The starting design is an 80-residue minibinder modelled against Pcc1, an archaeal protein annotated as a transcription factor. All structures and binding effects described here are computed, not measured in a laboratory.

Target sequence: MNSTVEIDAENPGELQKILEPSLSSDNTVQYELNAGKEKIKIKVDTEGLGPLRGCTDTVFRLATLAKKLC

Starting binder: MENKFKKQKEEVKQFIKSILNTAKQMGGIKFKFTIFIENKILKIPPEEDEEDVENKFEKFLKQAGFDEKANFVKITIKII

Modelled complex:
Amino acid sequence: MNSTVEIDAENPGELQKILEPSLSSDNTVQYELNAGKEKIKIKVDTEGLGPLRGCTDTVFRLATLAKKLC
Amino acid sequence: MENKFKKQKEEVKQFIKSILNTAKQMGGIKFKFTIFIENKILKIPPEEDEEDVENKFEKFLKQAGFDEKANFVKITIKII
């Protein structure tokens, strides 16, 4: 099961650098950050919708906060 | 079989509610919600009314003719 949180950013690479330390993959969740030209995509992959919800909520919060700091 | 579908449907509803609540907690963050079930797509505009979003999701499931092959759920959130 996967989700993608996408956020427009003037500096996607810097946003990725801010977010990467906070999004550590483990044996229950895989994070993939892809900085594009004017946006960053954060993919969350889990084995169930319950964990997907919790991890996606975390990404939503962190991405929103990180954008405000840039 | 049908219990799996009902559970999955309820989990998606809880997912929607959770993200909507978080957006409110963070100061009314506007975002677009896109749900893919198989090759069928539901797009939810930037709205704060939880009941409208739930109604749109229920209507989508009825129209899509959800079947036992619905093992794939992909959710996209675009923060505006």

The binder sits on two adjoining surfaces. Its first helix lies along a target helix, with binder F15 against target L52, R53 and T56, and binder I19, A23, I29 and F31 gathered around target F60. Its third strand extends the target's sheet, with binder I75, I77 and I79 making backbone hydrogen bonds to target N2, T4 and E6.

Each candidate makes several replacements in the binder and is compared with the baseline, the best design so far.

## Candidate 1

Put simply, E11→L + K74→E + K78→N is predicted to make this binder stick less tightly. L11 touches target L49 as E11 does, and position 74 stays peripheral. N78 hydrogen-bonds to target E6 and D8, which K78 only brushes, but binder I19 and T22 lose packing against target T56 and D57, respectively. New bonds along the strand may not repay a looser helix. The baseline stays.

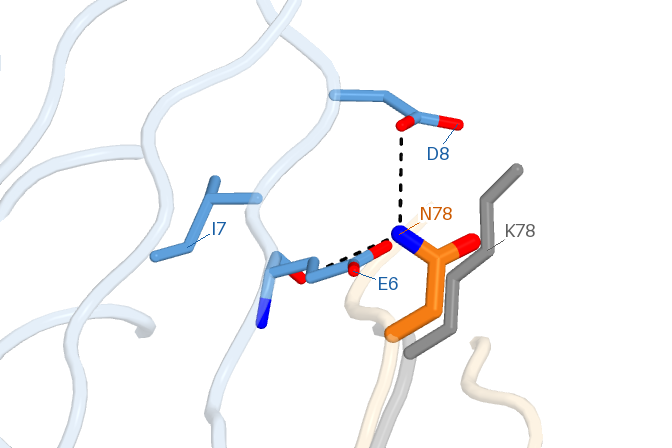
K78→N beside target E6, I7 and D8, with the old side chain gray, the new one orange and target residues blue. Only one of the repeated predictions is pictured each time, with dashes for its possible hydrogen bonds; some don't hold up in repeat predictions, and the text doesn't count them.

## Candidate 2

The variant F15→Y + T76→I + I77→M brings a predicted loss of affinity. Y15 and M77 keep their predecessors' partners, and I76 settles against target T4. However, binder I19, T22 and M26 each lose a contact with the target helix. Tyrosine's extra hydroxyl or methionine's longer chain may disturb the fit, and the candidate is dropped.

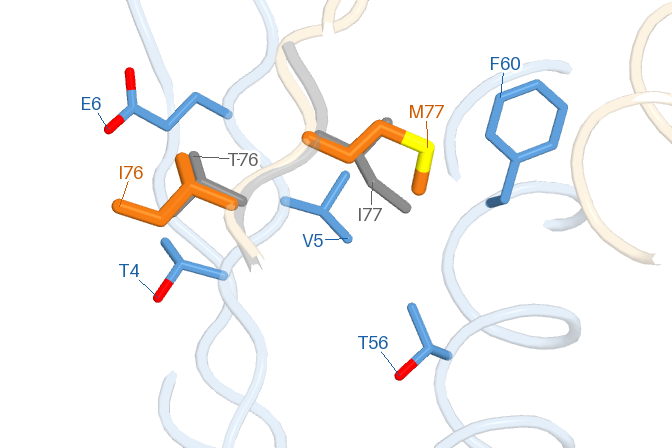
I77→M and T76→I with target T4, V5, E6, T56 and F60.

## Candidate 3

The S18→T + K78→R + I79→T form is predicted to grip the target more tightly. T18 still meets target R53, now with a hydrogen bond, and also reaches D57. Where lysine only grazes the target, R78 lies against E6 and forms a salt bridge with D8, despite the like charge of target K39 nearby. T79 keeps its backbone pairing but gives up isoleucine's contacts with target V5, I7 and F60. The polar gains plausibly outweigh that loss, and all three replacements enter the baseline.

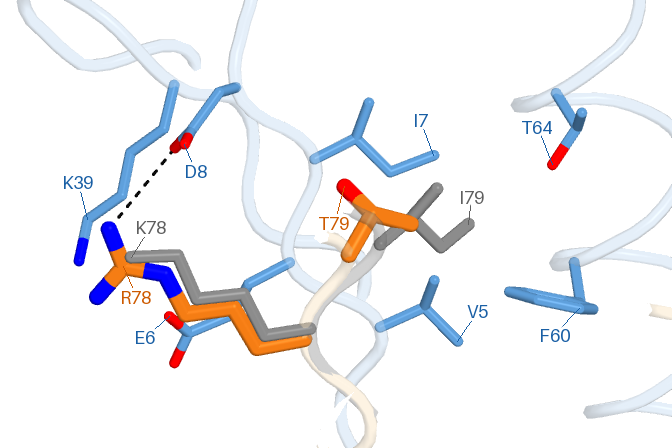
I79→T and K78→R with target V5, E6, I7, D8, K39 and F60.

## Candidate 4

With V73→A + I75→L + I77→P, the binder is expected to stick far less tightly. It has no reliable placement, so there are no new contacts to read. In the baseline, V73 is marginal, while I75 and I77 pair with the target strand. Proline lacks the amide hydrogen that such pairing needs, making P77 the likeliest culprit. Nothing is carried forward.

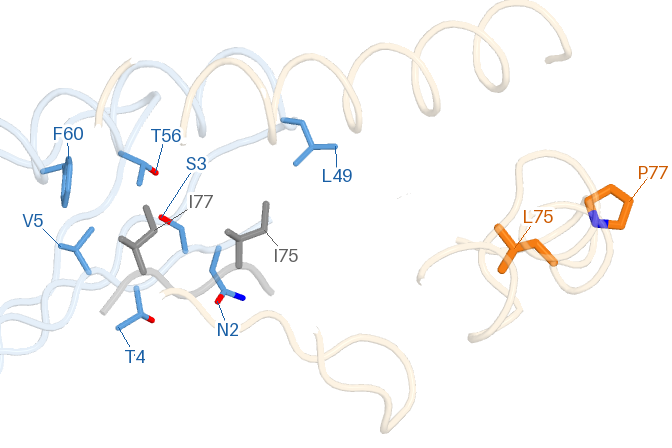
I77→P and I75→L, laid onto the baseline's pose, with target N2, S3, T4, V5 and F60.

## Candidate 5

For A23→I + F31→W + F72→Y, the prediction is a large loss of affinity. Both I23 and W31 still touch target F60, and W31 also reaches V5 and I7, while Y72 has no lasting contact. Meanwhile, binder I19 and I29 come away from F60. The larger side chains probably crowd out their neighbours around this ring. The baseline holds.

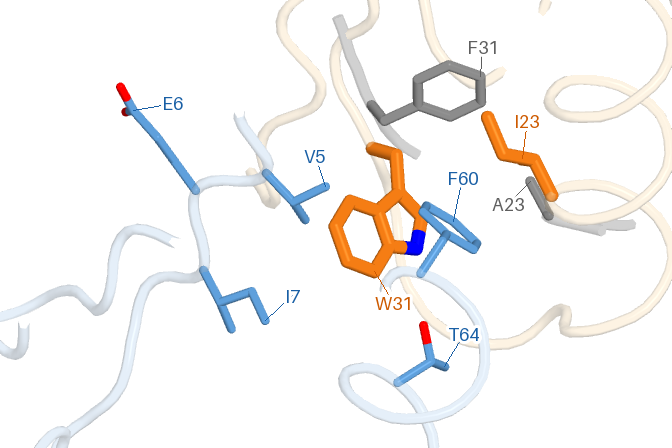
F31→W and A23→I with target V5, I7, F60 and T64.

## Candidate 6

The T18→I + V73→Y + K74→R form grips less tightly in the model. I18 keeps threonine's packing against target R53 and D57 but has no hydroxyl to bond with either. Y73 gains a backbone bond to target N2, R74 remains marginal, and binder F31 loses target F60. A purely nonpolar group may suit this charged patch poorly. These replacements are discarded.

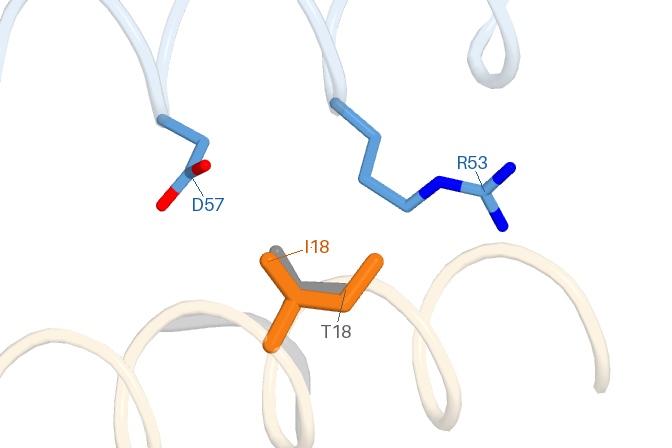
T18→I with target R53 and D57.

## Candidate 7

Put simply, T22→S + Q25→L + T76→I is predicted to make the binder stick more tightly. S22 preserves threonine's hydrogen bonds to target D57 and R61, L25 gives up glutamine's bond to R61, and I76 rests against target E6 as T76 does. The contacts do not explain the gain, though leucine favors helices and isoleucine favors strands, which could steady the binder. This becomes the baseline.

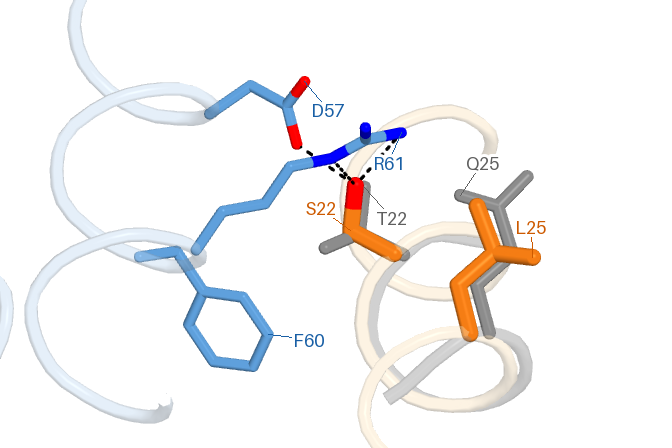
T22→S and Q25→L with target D57, F60 and R61.

## Candidate 8

The variant F15→D + L25→I + R78→P shows a steep drop in predicted affinity. No dependable pose emerges. Aspartate puts a short, charged group where the F15 ring covers target L52, R53 and T56. Proline removes R78's salt bridges to target E6 and D8 and may distort the strand. Either could matter more than the change at peripheral position 25. The baseline is unchanged.

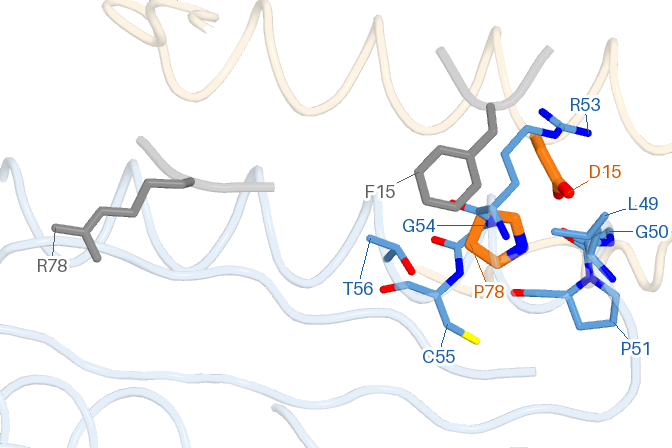
R78→P and F15→D, laid onto the baseline's pose, with target L49, G50, R53 and T56.

## Candidate 9

The F15→K + V73→Y + T79→V form is expected to grip far less tightly. The model cannot place it with confidence. Lysine trades the F15 ring for a positive charge beside target R53, and valine removes the T79 hydroxyl that bonds to the backbone of target E6. Since Y73 is compatible with a defined pose in candidate 6, suspicion falls mainly on K15. The candidate is set aside.

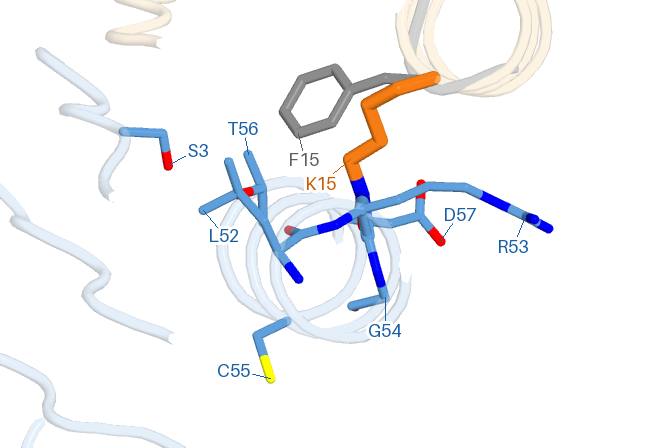
F15→K with target L52, R53, T56 and D57.

## Candidate 10

E2→S + Q8→F + D67→K makes the modelled binder stick more tightly. Binder positions 2 and 67 have no steady target contact before or after. F8 meets target L49 as Q8 does, but offers a nonpolar ring that should suit leucine better. Binder I19 regains target T56 and V73 pairs with target N2, while V12 loses target L49 and T18 loses its hydrogen bond to R53. F8 is a plausible contributor, and all three replacements carry forward.

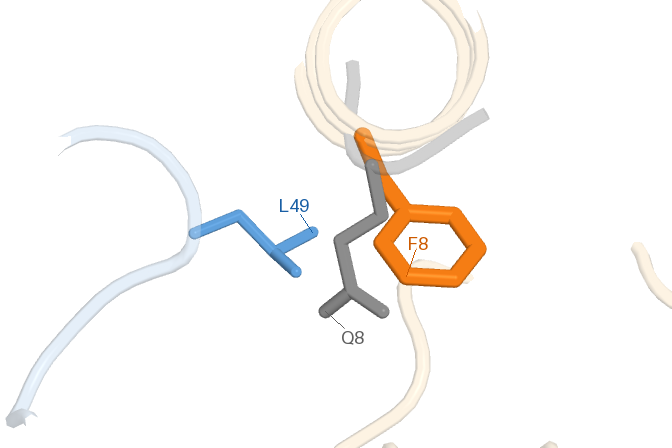
Q8→F with target L49.

## Candidate 11

The variant F15→V + I77→V + R78→P has much lower predicted affinity. The binder adopts a different pose. V15 touches target L49 and R53 but no longer L52 or T56, and positions 77 and 78 lose steady contact with the target strand. A smaller helix anchor and a proline in the strand probably undermine both halves of the interface. The baseline remains.

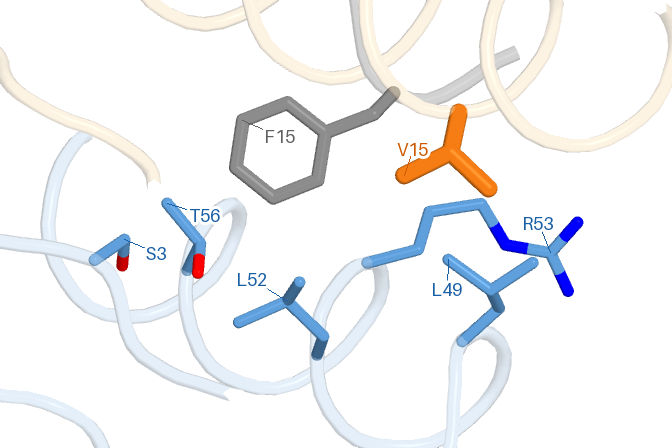
F15→V with target L49, L52, R53 and T56.

## Candidate 12

The S22→N + V73→I + I76→W form is computed to grip much less tightly. N22 hydrogen-bonds to target D57 and R61, and W76 spreads from target E6 to T4 and K41. However, I73 lacks valine's backbone bond to target N2, and binder I19 loses target T56, D57 and F60. The added bulk may lift the helix out of its seat, which extra surface contacts would not offset. None of this is kept.

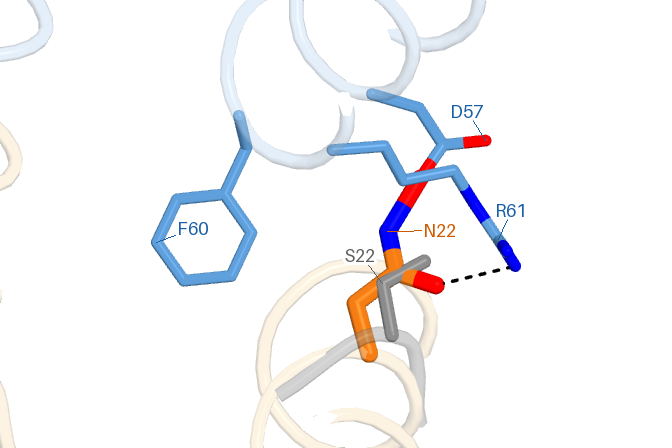
S22→N with target D57, F60 and R61.

## Candidate 13

Put simply, F15→T + V73→W + I76→K is predicted to make the binder stick far less tightly. Its position on the target is unresolved. Threonine is probably too small to cover what F15 covers. W73 adds bulk near target M1 and L49, and K76 replaces a strand-favoring residue beside target E6, so the blame cannot be assigned to one change. The baseline stands.

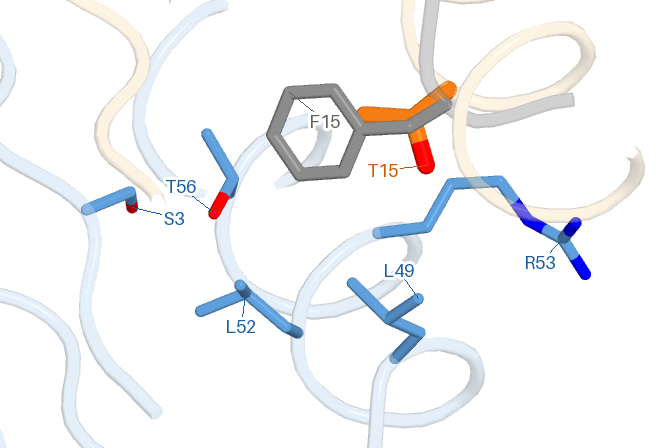
F15→T with target L49, L52, R53 and T56.

## Candidate 14

For T18→S + S22→T + R78→K, predicted affinity falls sharply. All three restore starting residues. S18 exchanges packing against target D57 for a hydrogen bond, T22 keeps serine's partners, and K78 still lies against target E6, though binder I76 no longer does. These modest shifts do not explain so large a loss. The baseline keeps T18, S22 and R78.

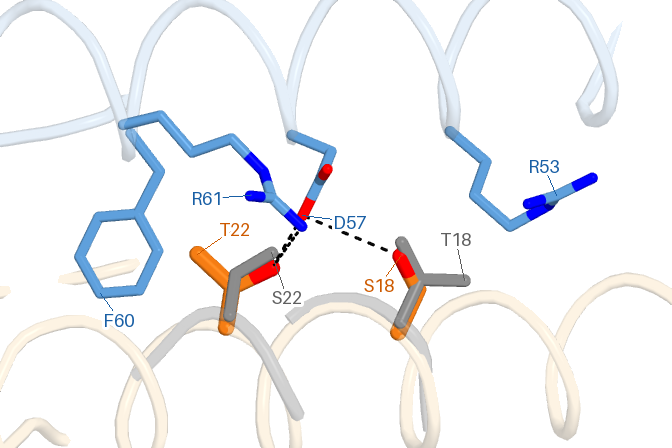
S22→T and T18→S with target R53, D57, F60 and R61.

## Candidate 15

The Q14→E + N39→G + E54→L form is predicted to grip more tightly. Like glutamine, E14 only skims target R53, and binder positions 39 and 54 make no lasting target contact. Binder V12 regains target L49. Attraction between E14 and R53, or a steadier binder fold, might help, but the contacts say little. All three join the baseline.

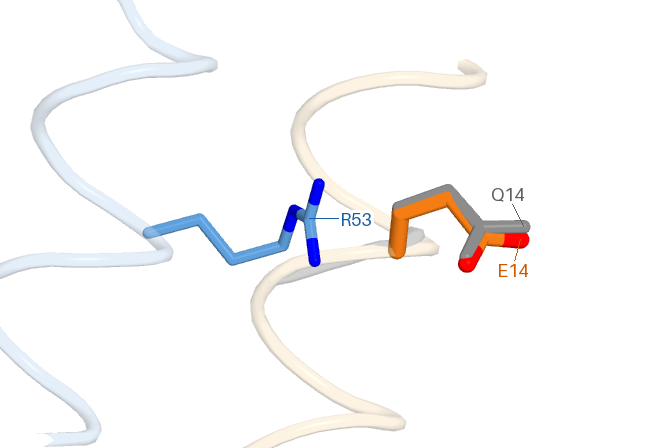
Q14→E with target R53.

## Candidate 16

With I19→L + K74→R + I75→L, the binder is expected to stick much less tightly. No trustworthy pose results. In the baseline, I19 fits against target T56, D57 and F60, while K74 touches target N2 and I75 pairs with N2 and T4. Leucine branches farther from the backbone than isoleucine and may fit either site poorly. R74 allows a defined pose in candidate 6, making it less suspect. The baseline is retained.

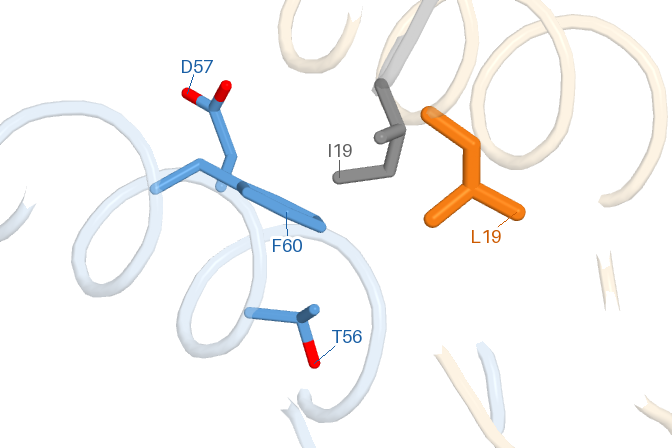
I19→L with target T56, D57 and F60.

## The resulting design

The best design is candidate 15, which also carries the replacements from candidates 3, 7 and 10. It has a confidently modelled interface and is predicted to bind far better than the start.

Final binder: MSNKFKKFKEEVKEFIKTILNSAKLMGGIKFKFTIFIEGKILKIPPEEDEEDVLNKFEKFLKQAGFKEKANFVKIIIRTI

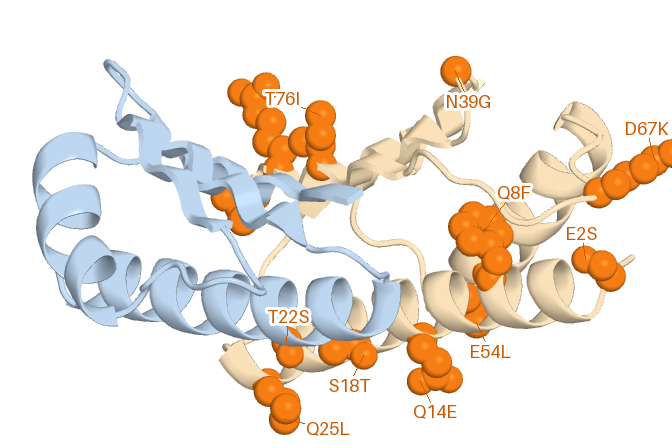
The final complex, with the target pale blue, the binder pale orange and side chains that differ from the start as orange spheres.

## What this target wants

The predictions favor a closely fitted helix beside a paired strand, though no replacement is tested alone. On the helix, they favor nonpolar F8 and V12 against target L49, and phenylalanine at 15 against target L52, R53 and T56. Every candidate that replaces F15 fares worse, most severely those without an aromatic ring there. Around target F60, they favor I19, a small A23, I29 and I77. Small hydroxyl-bearing residues, T18 and S22, suit the charged stretch of target R53, D57 and R61, with binder M26 reaching target L65 and K68 beyond it.

On the strand, the predictions favor unbroken backbone pairing from binder V73, I75, I77 and T79 to target N2, T4 and E6, with I76 and a positive R78 by target E6 and D8. They argue against proline in this strand, small or charged residues at 15, extra bulk around target F60, and new contacts gained at the cost of unseating binder I19.